# Substitutions in a minibinder against an actinomycete zinc finger protein

The surface covered by the binder combines a patch of β-strands, an adjoining loop and a helical stretch carrying both acidic and basic residues. It belongs to a zinc finger protein from Actinomycetes, of which the sequence here may be one domain.

Target: MADSRAPSHPQRWRKVSTWETVQVEDRRMCASCRTVVRSYTYRFHPADSPFYERCVWLSWCSGCRVYTGAMVNVPRDQVLPDALASLRPEERERLKASEIRLVEYLSSRPEDT

Starting binder, 78 residues: MSEEERRFLREMIEYLRFDLDFDEDELEEIRANLSGGNLRSLAEFLAVLSKMGFKLDEEQIREIAEYFKWYKRRYLGN

Predicted complex (target, then binder):
């Protein structure tokens, strides 16, 4: 069988609304390819905003090259790891400007939960 | 564009992307229209969305209005 139309671009990500995952011990697994499903949650409102608890949750499967995102509520006192903490400001802004670039970057890094 | 406008634009883009499910092509078109100075007025912002064919329900408009109210209070001194 022929591969997809864009096999020369293995980093092409597809946004989906949902996909099936299964919980195995402490890990979420993609039901389709059994790759560990990773996630990242980040704040995008300033700390003095009444909307500070509204955060973005990203989740992806590197095996299927799919990701989703949703608005979630994270209590003000919960500290969220900043996966971009070591990056220069201009790189942080570049990644924050594009969900696909952000997911691509996070997927290429070791899981550091 | 000012630092405050840039920050508010980012907040609004995240809302559109993840709560209203706008795709990247739609968001780029919105960014282009907002670069013309429509960010400072709720009416102008909604006009941009309407012109692009997006229909918002009453709850969505109310939530966007709350973001603008906070932005004006926080960054424009009201």

At the outset, binder helix 1 lies across the target's strand residues Y42, V56, L58, G69 and M71 and reaches its helical residues E93, A97 and E99. Binder helix 4 faces the target loop spanning F44 to F51.

All structures and reported effects are computed predictions, not measurements. Each design is made from, and compared with, the best design so far, called the parent. Substitutions always refer to the binder.

## 1. F18->R/E66->G

F18->R/E66->G yields a binder predicted to grip the target far less firmly than the parent. In helix 1, F18 covers target V56, L58, G69 and E99, while E66 in helix 4 rests against target F51. The variant cannot be placed reliably. A charge on a largely nonpolar patch and a helix-weakening glycine could each contribute.

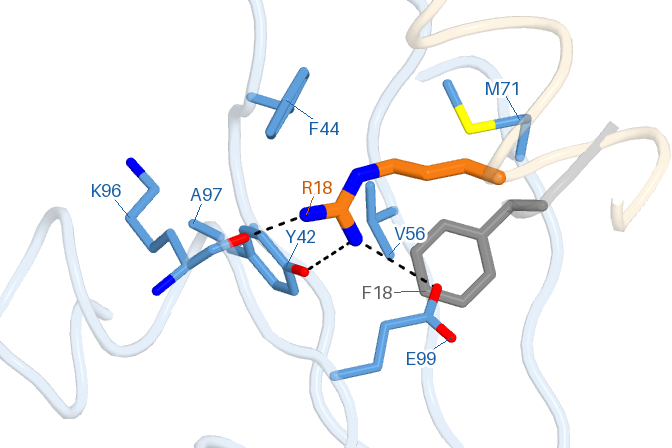
F18->R near target V56, M71 and E99, with the old side chain gray, the new one orange and target residues blue. Throughout, dashed lines are the polar contacts of just the one model drawn; the text counts only contacts that most of the models share.

## 2. Y67->E/W70->A

The predicted effect of Y67->E/W70->A is a large loss of binding. Both sit in helix 4: Y67 touches target H45 and F51 and hydrogen-bonds to R54, and W70 lies along target S49, P50 and F51. No dependable binding geometry emerges, plausibly because so much aromatic surface leaves the loop at once.

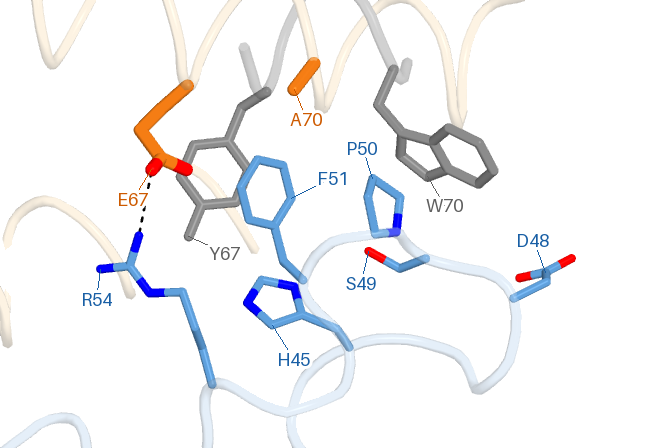
Y67->E/W70->A beside target H45, P50, F51 and R54.

## 3. R74->W

Judged against the parent, R74->W confers diminished predicted binding. The helix 4 tryptophan still touches target D48 but cannot keep the arginine's salt bridge. New contacts from binder Y15 to target F44 and H45 apparently do not make up for the lost charge pair.

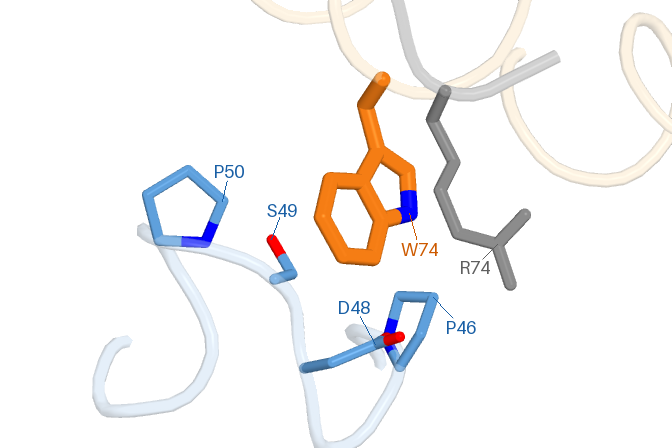
R74->W near target P46, D48 and S49.

## 4. F18->Y

As a result of F18->Y, predicted affinity increases, and this design becomes the parent. The ring keeps target V56, G69 and E99, trades L58 for A70 and M71, and gains a hydrogen bond to E99. Tyrosine seems to suit a nonpolar patch with an acidic edge, even though binder E63 loses its salt bridge to target R54.

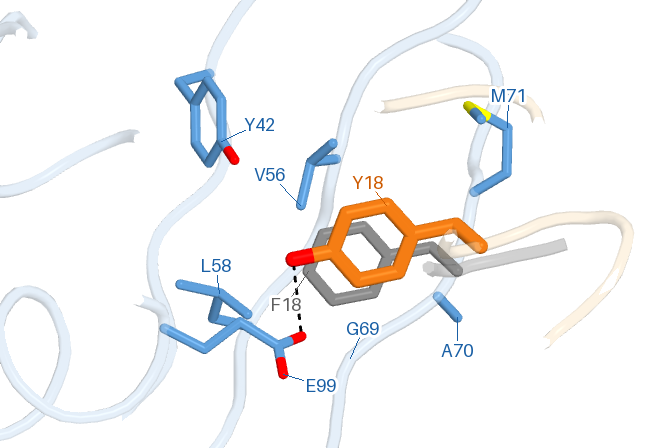
F18->Y among target V56, G69, A70, M71 and E99.

## 5. E11->A/E24->D

The E11->A/E24->D variant is predicted to bind better, and both substitutions are carried forward. In helix 1, E11 hydrogen-bonds to target H45 and touches P46; alanine instead meets F44, while binder Y71 now engages H45 and P46. In helix 2, E24 sits near the like-charged target E99, whereas D24 makes no persistent contact. Either the rearrangement at the loop or reduced repulsion could explain the gain.

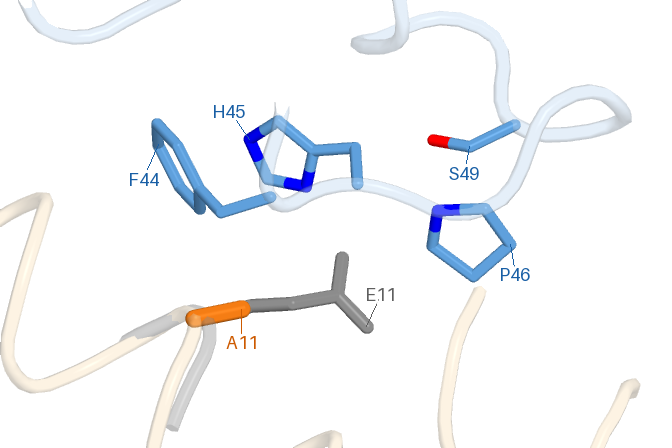
E11->A beside target F44, H45 and P46.

## 6. R10->F

R10->F yields a binder expected to hold the target about as firmly as the parent. This helix 1 position exchanges a salt bridge with target E93 for contact with Y42, F44 and K96, and binder D19 pairs with target R54. The changes may roughly cancel, and R10 is retained.

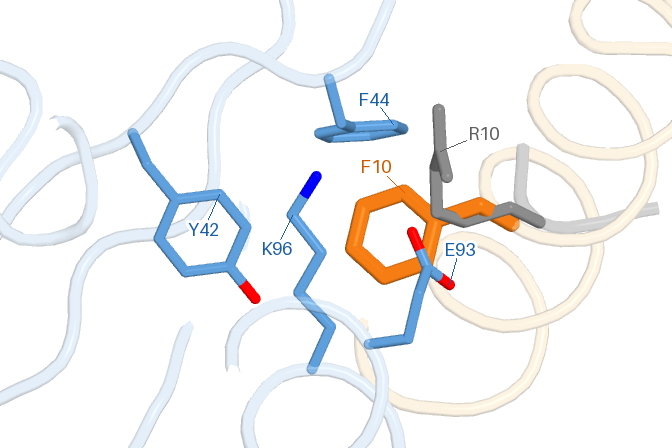
R10->F near target Y42, F44, E93 and K96.

## 7. E14->D/R17->D

For E14->D/R17->D, the prediction is a large loss of binding. In helix 1, E14 hydrogen-bonds to target Y42 and touches F44, and R17 lies against target E99. The variant's placement is uncertain. Aspartate may be too short at position 14 and repelled by E99 at position 17, but this design cannot separate the effects.

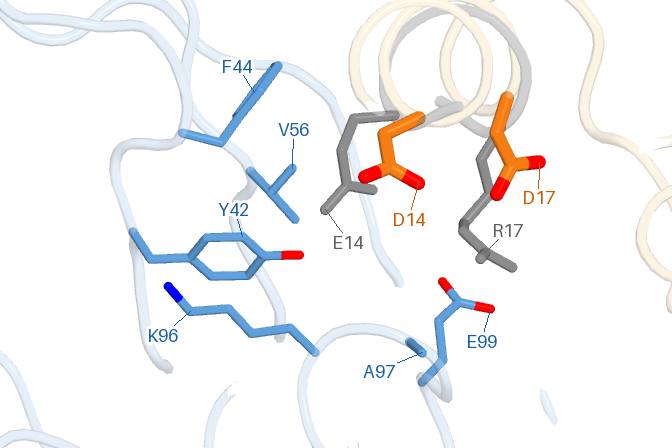
E14->D/R17->D overlaid on the parent's pose, with target Y42, F44 and E99.

## 8. D19->Y/W70->Y

Relative to the parent, D19->Y/W70->Y confers greatly diminished predicted binding. D19 in helix 1 touches target M71, and W70 spans target P46 and D48 through F51. With no trustworthy model of the complex, either the added bulk at 19 or the smaller ring at 70 may be responsible.

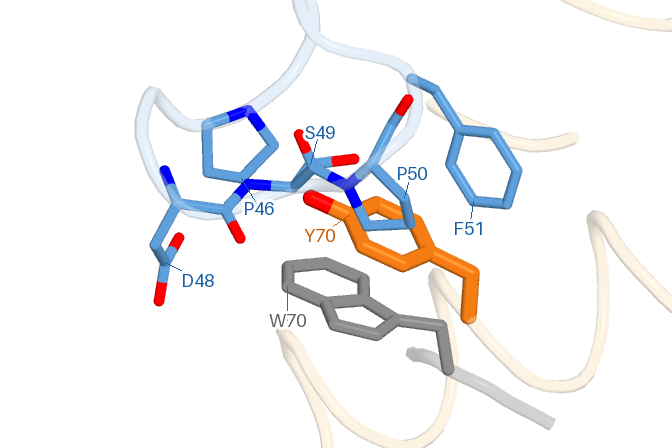
W70->Y overlaid on the parent's pose, with target P46 and D48 through F51.

## 9. E28->D

With E28->D, predicted affinity holds about level, and the parent is kept. Neither side chain at this helix 2 position has lasting contact with the target. Elsewhere, binder R17 and D19 form salt bridges with target E99 and R54, and binder R10 nears the like-charged target K96, to no evident net effect.

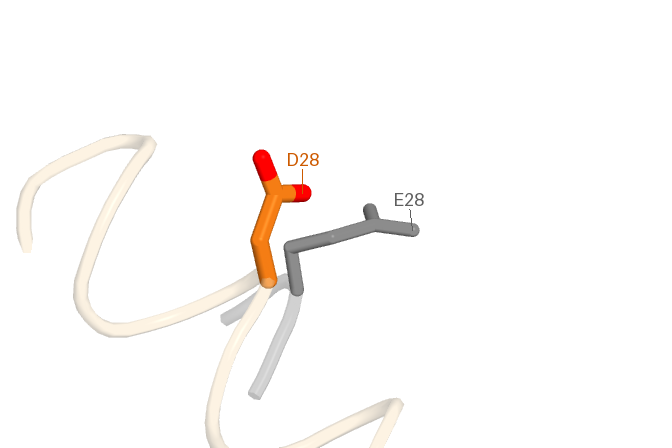
E28->D, with no target residue close enough to be drawn.

## 10. Y67->H

The Y67->H variant is predicted to bind much worse. The parent's tyrosine hydrogen-bonds to target H45 and sits against both H45 and F51. The variant has no well-defined position on the target, suggesting that a smaller, more polar ring cannot do the same job.

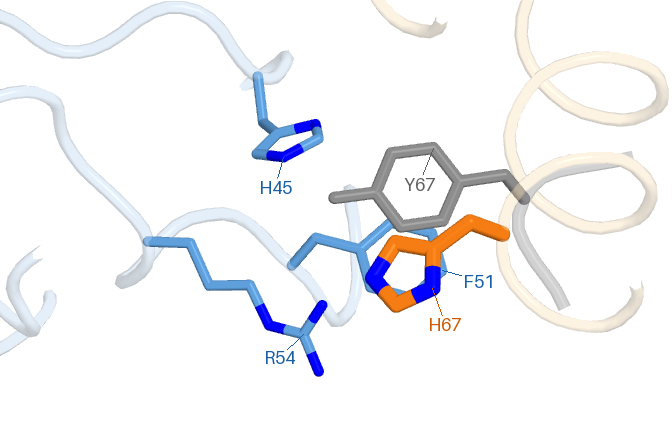
Y67->H overlaid on the parent's pose, with target H45, F51 and R54.

## 11. Y71->R

Y71->R yields a binder modelled to grip far less firmly than the parent. In helix 4, Y71 hydrogen-bonds to target H45 and leans on P46 and F51; arginine keeps none of this. The loop appears to need the ring, despite a salt bridge gained between binder R17 and target E99.

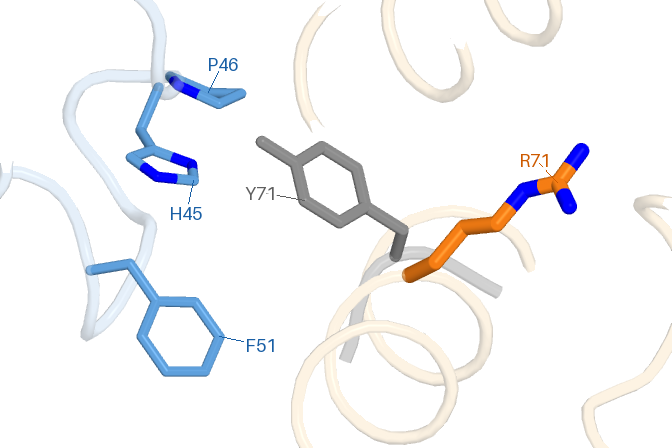
Y71->R beside target H45, P46 and F51.

## 12. Y75->N

The computed effect of Y75->N on binding is a loss. Neither residue at this helix 4 position consistently reaches the target, so direct contacts do not explain it. The effect may be indirect: binder Y67 loses its hydrogen bond to target H45, and binder R10 approaches target K96.

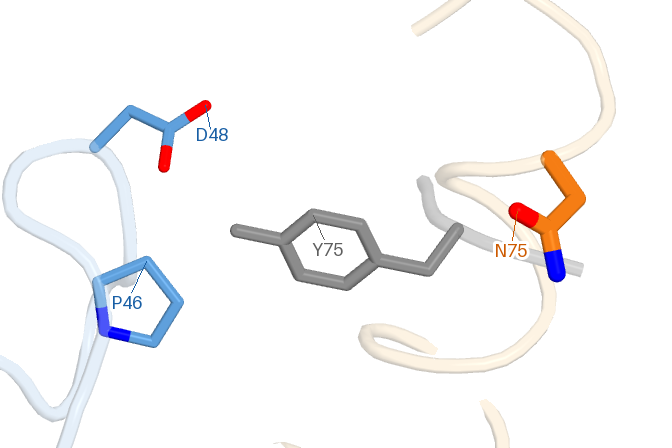
Y75->N, with target P46 and D48.

## 13. E14->H

Judged against the parent, E14->H confers improved predicted binding and is carried forward. Histidine keeps the hydrogen bond to target Y42 and the contact with F44, and also reaches V56. A polar ring plausibly fits this aromatic, nonpolar site better than a carboxylate. Binder R17 and D19 also pair with target E99 and R54, although those bridges appear in design 9 without benefit.

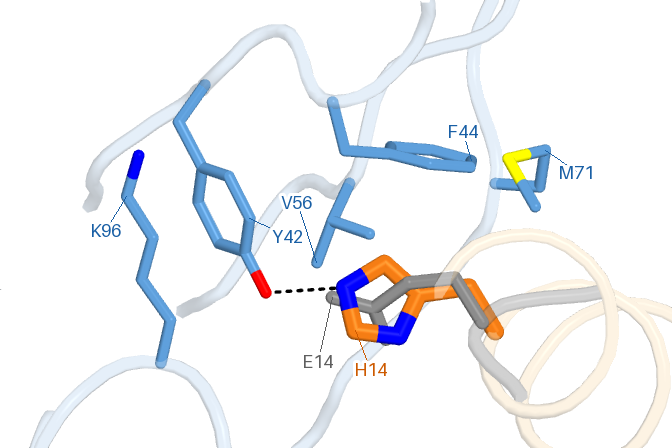
E14->H among target Y42, F44 and V56.

## 14. H14->L/Y18->Q

As a result of H14->L/Y18->Q, predicted affinity falls steeply. The pair removes both rings from the strand patch, where H14 hydrogen-bonds to target Y42 and Y18 to target E99. The complex cannot be modelled with confidence, and the substitutions' separate shares are unknown.

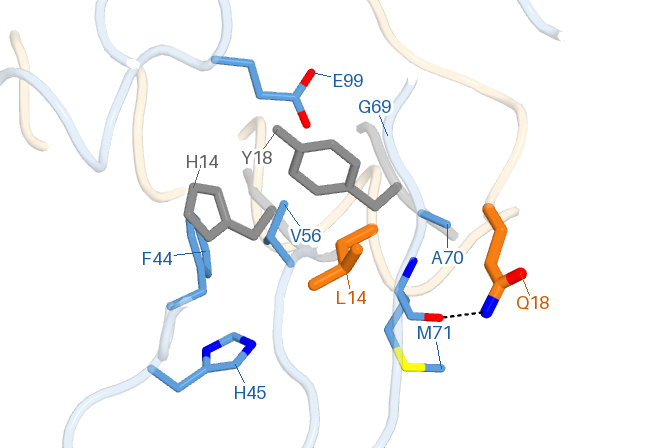
H14->L/Y18->Q near target F44, V56, M71 and E99.

## 15. Y67->E

The Y67->E variant is predicted to bind much worse. Glutamate still touches target F51 and forms a salt bridge with R54, but gives up H45. Binder Y71 also leaves target F51, and binder D19 leaves M71. A new charge pair seems a poor replacement for tyrosine's fit against the loop.

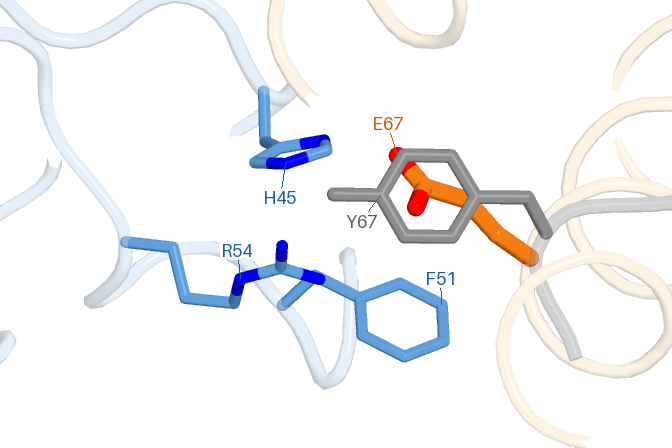
Y67->E beside target H45, F51 and R54.

## 16. D19->Q/R74->W

D19->Q/R74->W yields a binder expected to grip less firmly than the parent. Q19 loses the salt bridge to target R54 and only grazes M71, while W74 loses the bridge to target D48 and finds no stable partner. Binder Y67 gains a hydrogen bond to R54. Since R74->W alone is unfavorable in design 3, the cost of Q19 is unclear.

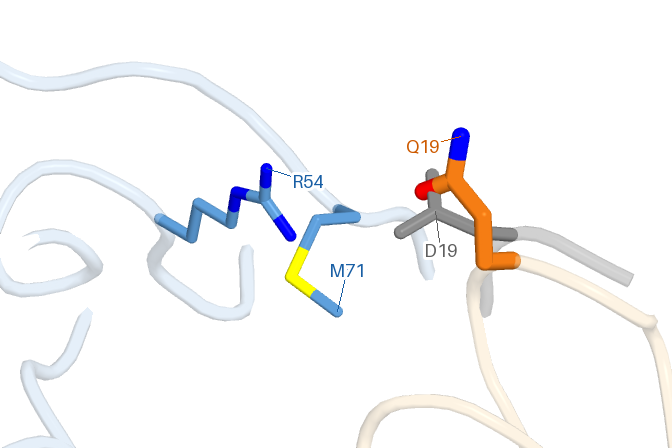
D19->Q near target R54 and M71.

## 17. Y67->E/R74->W

The prediction for Y67->E/R74->W is a loss of binding. E67 disengages from target H45 and F51, and W74 trades the D48 salt bridge for target P50 and F51. Helix 1 shifts its contacts too, with A11 leaving target F44 and D19 leaving R54 and M71. The drop is milder than with Y67->E alone, perhaps because tryptophan restores some aromatic cover on the loop.

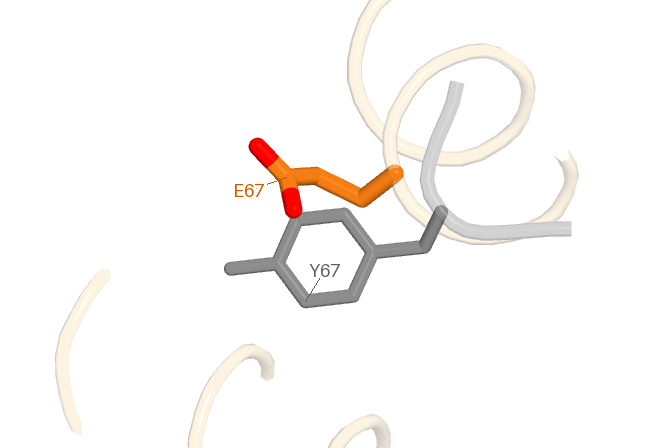
Y67->E, with the parent overlaid on the new pose and no target residue close enough to be drawn.

## 18. H14->D

Compared with the parent, H14->D confers greatly diminished predicted binding. Aspartate keeps target F44 but loses V56 and the hydrogen bond to Y42. The binder shifts, breaking contacts from A11, R17 and Y18 to target F44, E99 and G69, respectively. As both glutamate and histidine reach Y42, aspartate's short reach is a likely cause.

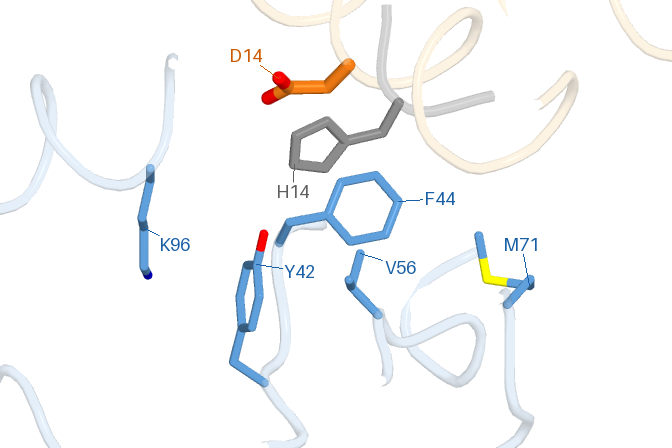
H14->D among target Y42, F44 and V56.

## 19. W70->A/R74->W

With W70->A/R74->W, predicted affinity decreases. A70 only brushes target F51, while W74 gives up its position's salt bridge and covers target D48 through F51, much of the area W70 vacates. This may explain why the loss is milder than in the other designs replacing W70. Binder A11, D19 and E66 also lose contacts, and the parent stands.

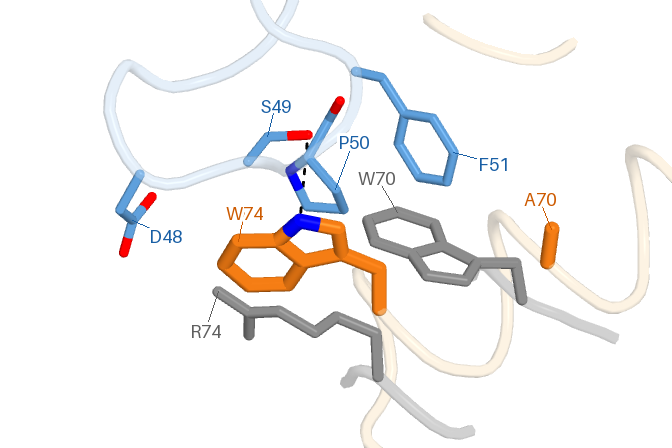
W70->A/R74->W beside target D48 through F51, with the parent overlaid on the new pose.

## Final design and requirements of the target

Design 13 is the best overall. It carries E11->A/E14->H/F18->Y/E24->D and is predicted, with a confidently modelled interface, to bind far better than the starting binder.

Final binder: MSEEERRFLRAMIHYLRYDLDFDDDELEEIRANLSGGNLRSLAEFLAVLSKMGFKLDEEQIREIAEYFKWYKRRYLGN

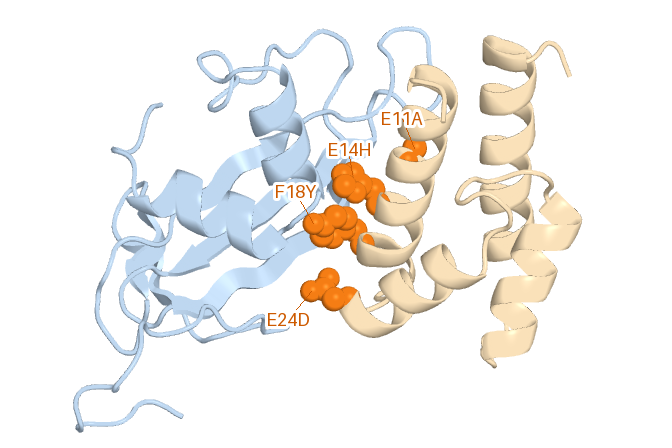
The final complex, with the target pale blue, the binder pale orange and side chains that differ from the start as orange spheres.

On the target's strands, the predictions favor rings that also hydrogen-bond: histidine at binder position 14, reaching target Y42, and tyrosine at 18, reaching target E99. On the loop, they favor binder Y67 and Y71 against target H45 and F51, and a broad aromatic at 70, although W70 is only replaced alongside other substitutions.

Around these rings, the favored design pairs binder R74, R17 and D19 with target D48, E99 and R54; only R74 is tested alone. Position 10 tolerates arginine or phenylalanine, and 28 either acid. A11 and D24 are favored as a pair, though D24 still lies near target E99 in the final model.

The predictions argue against aspartate at 14, histidine or glutamate at 67, arginine at 71 and tryptophan at 74. They also disfavor asparagine at 75, even though that position has no lasting contact with the target.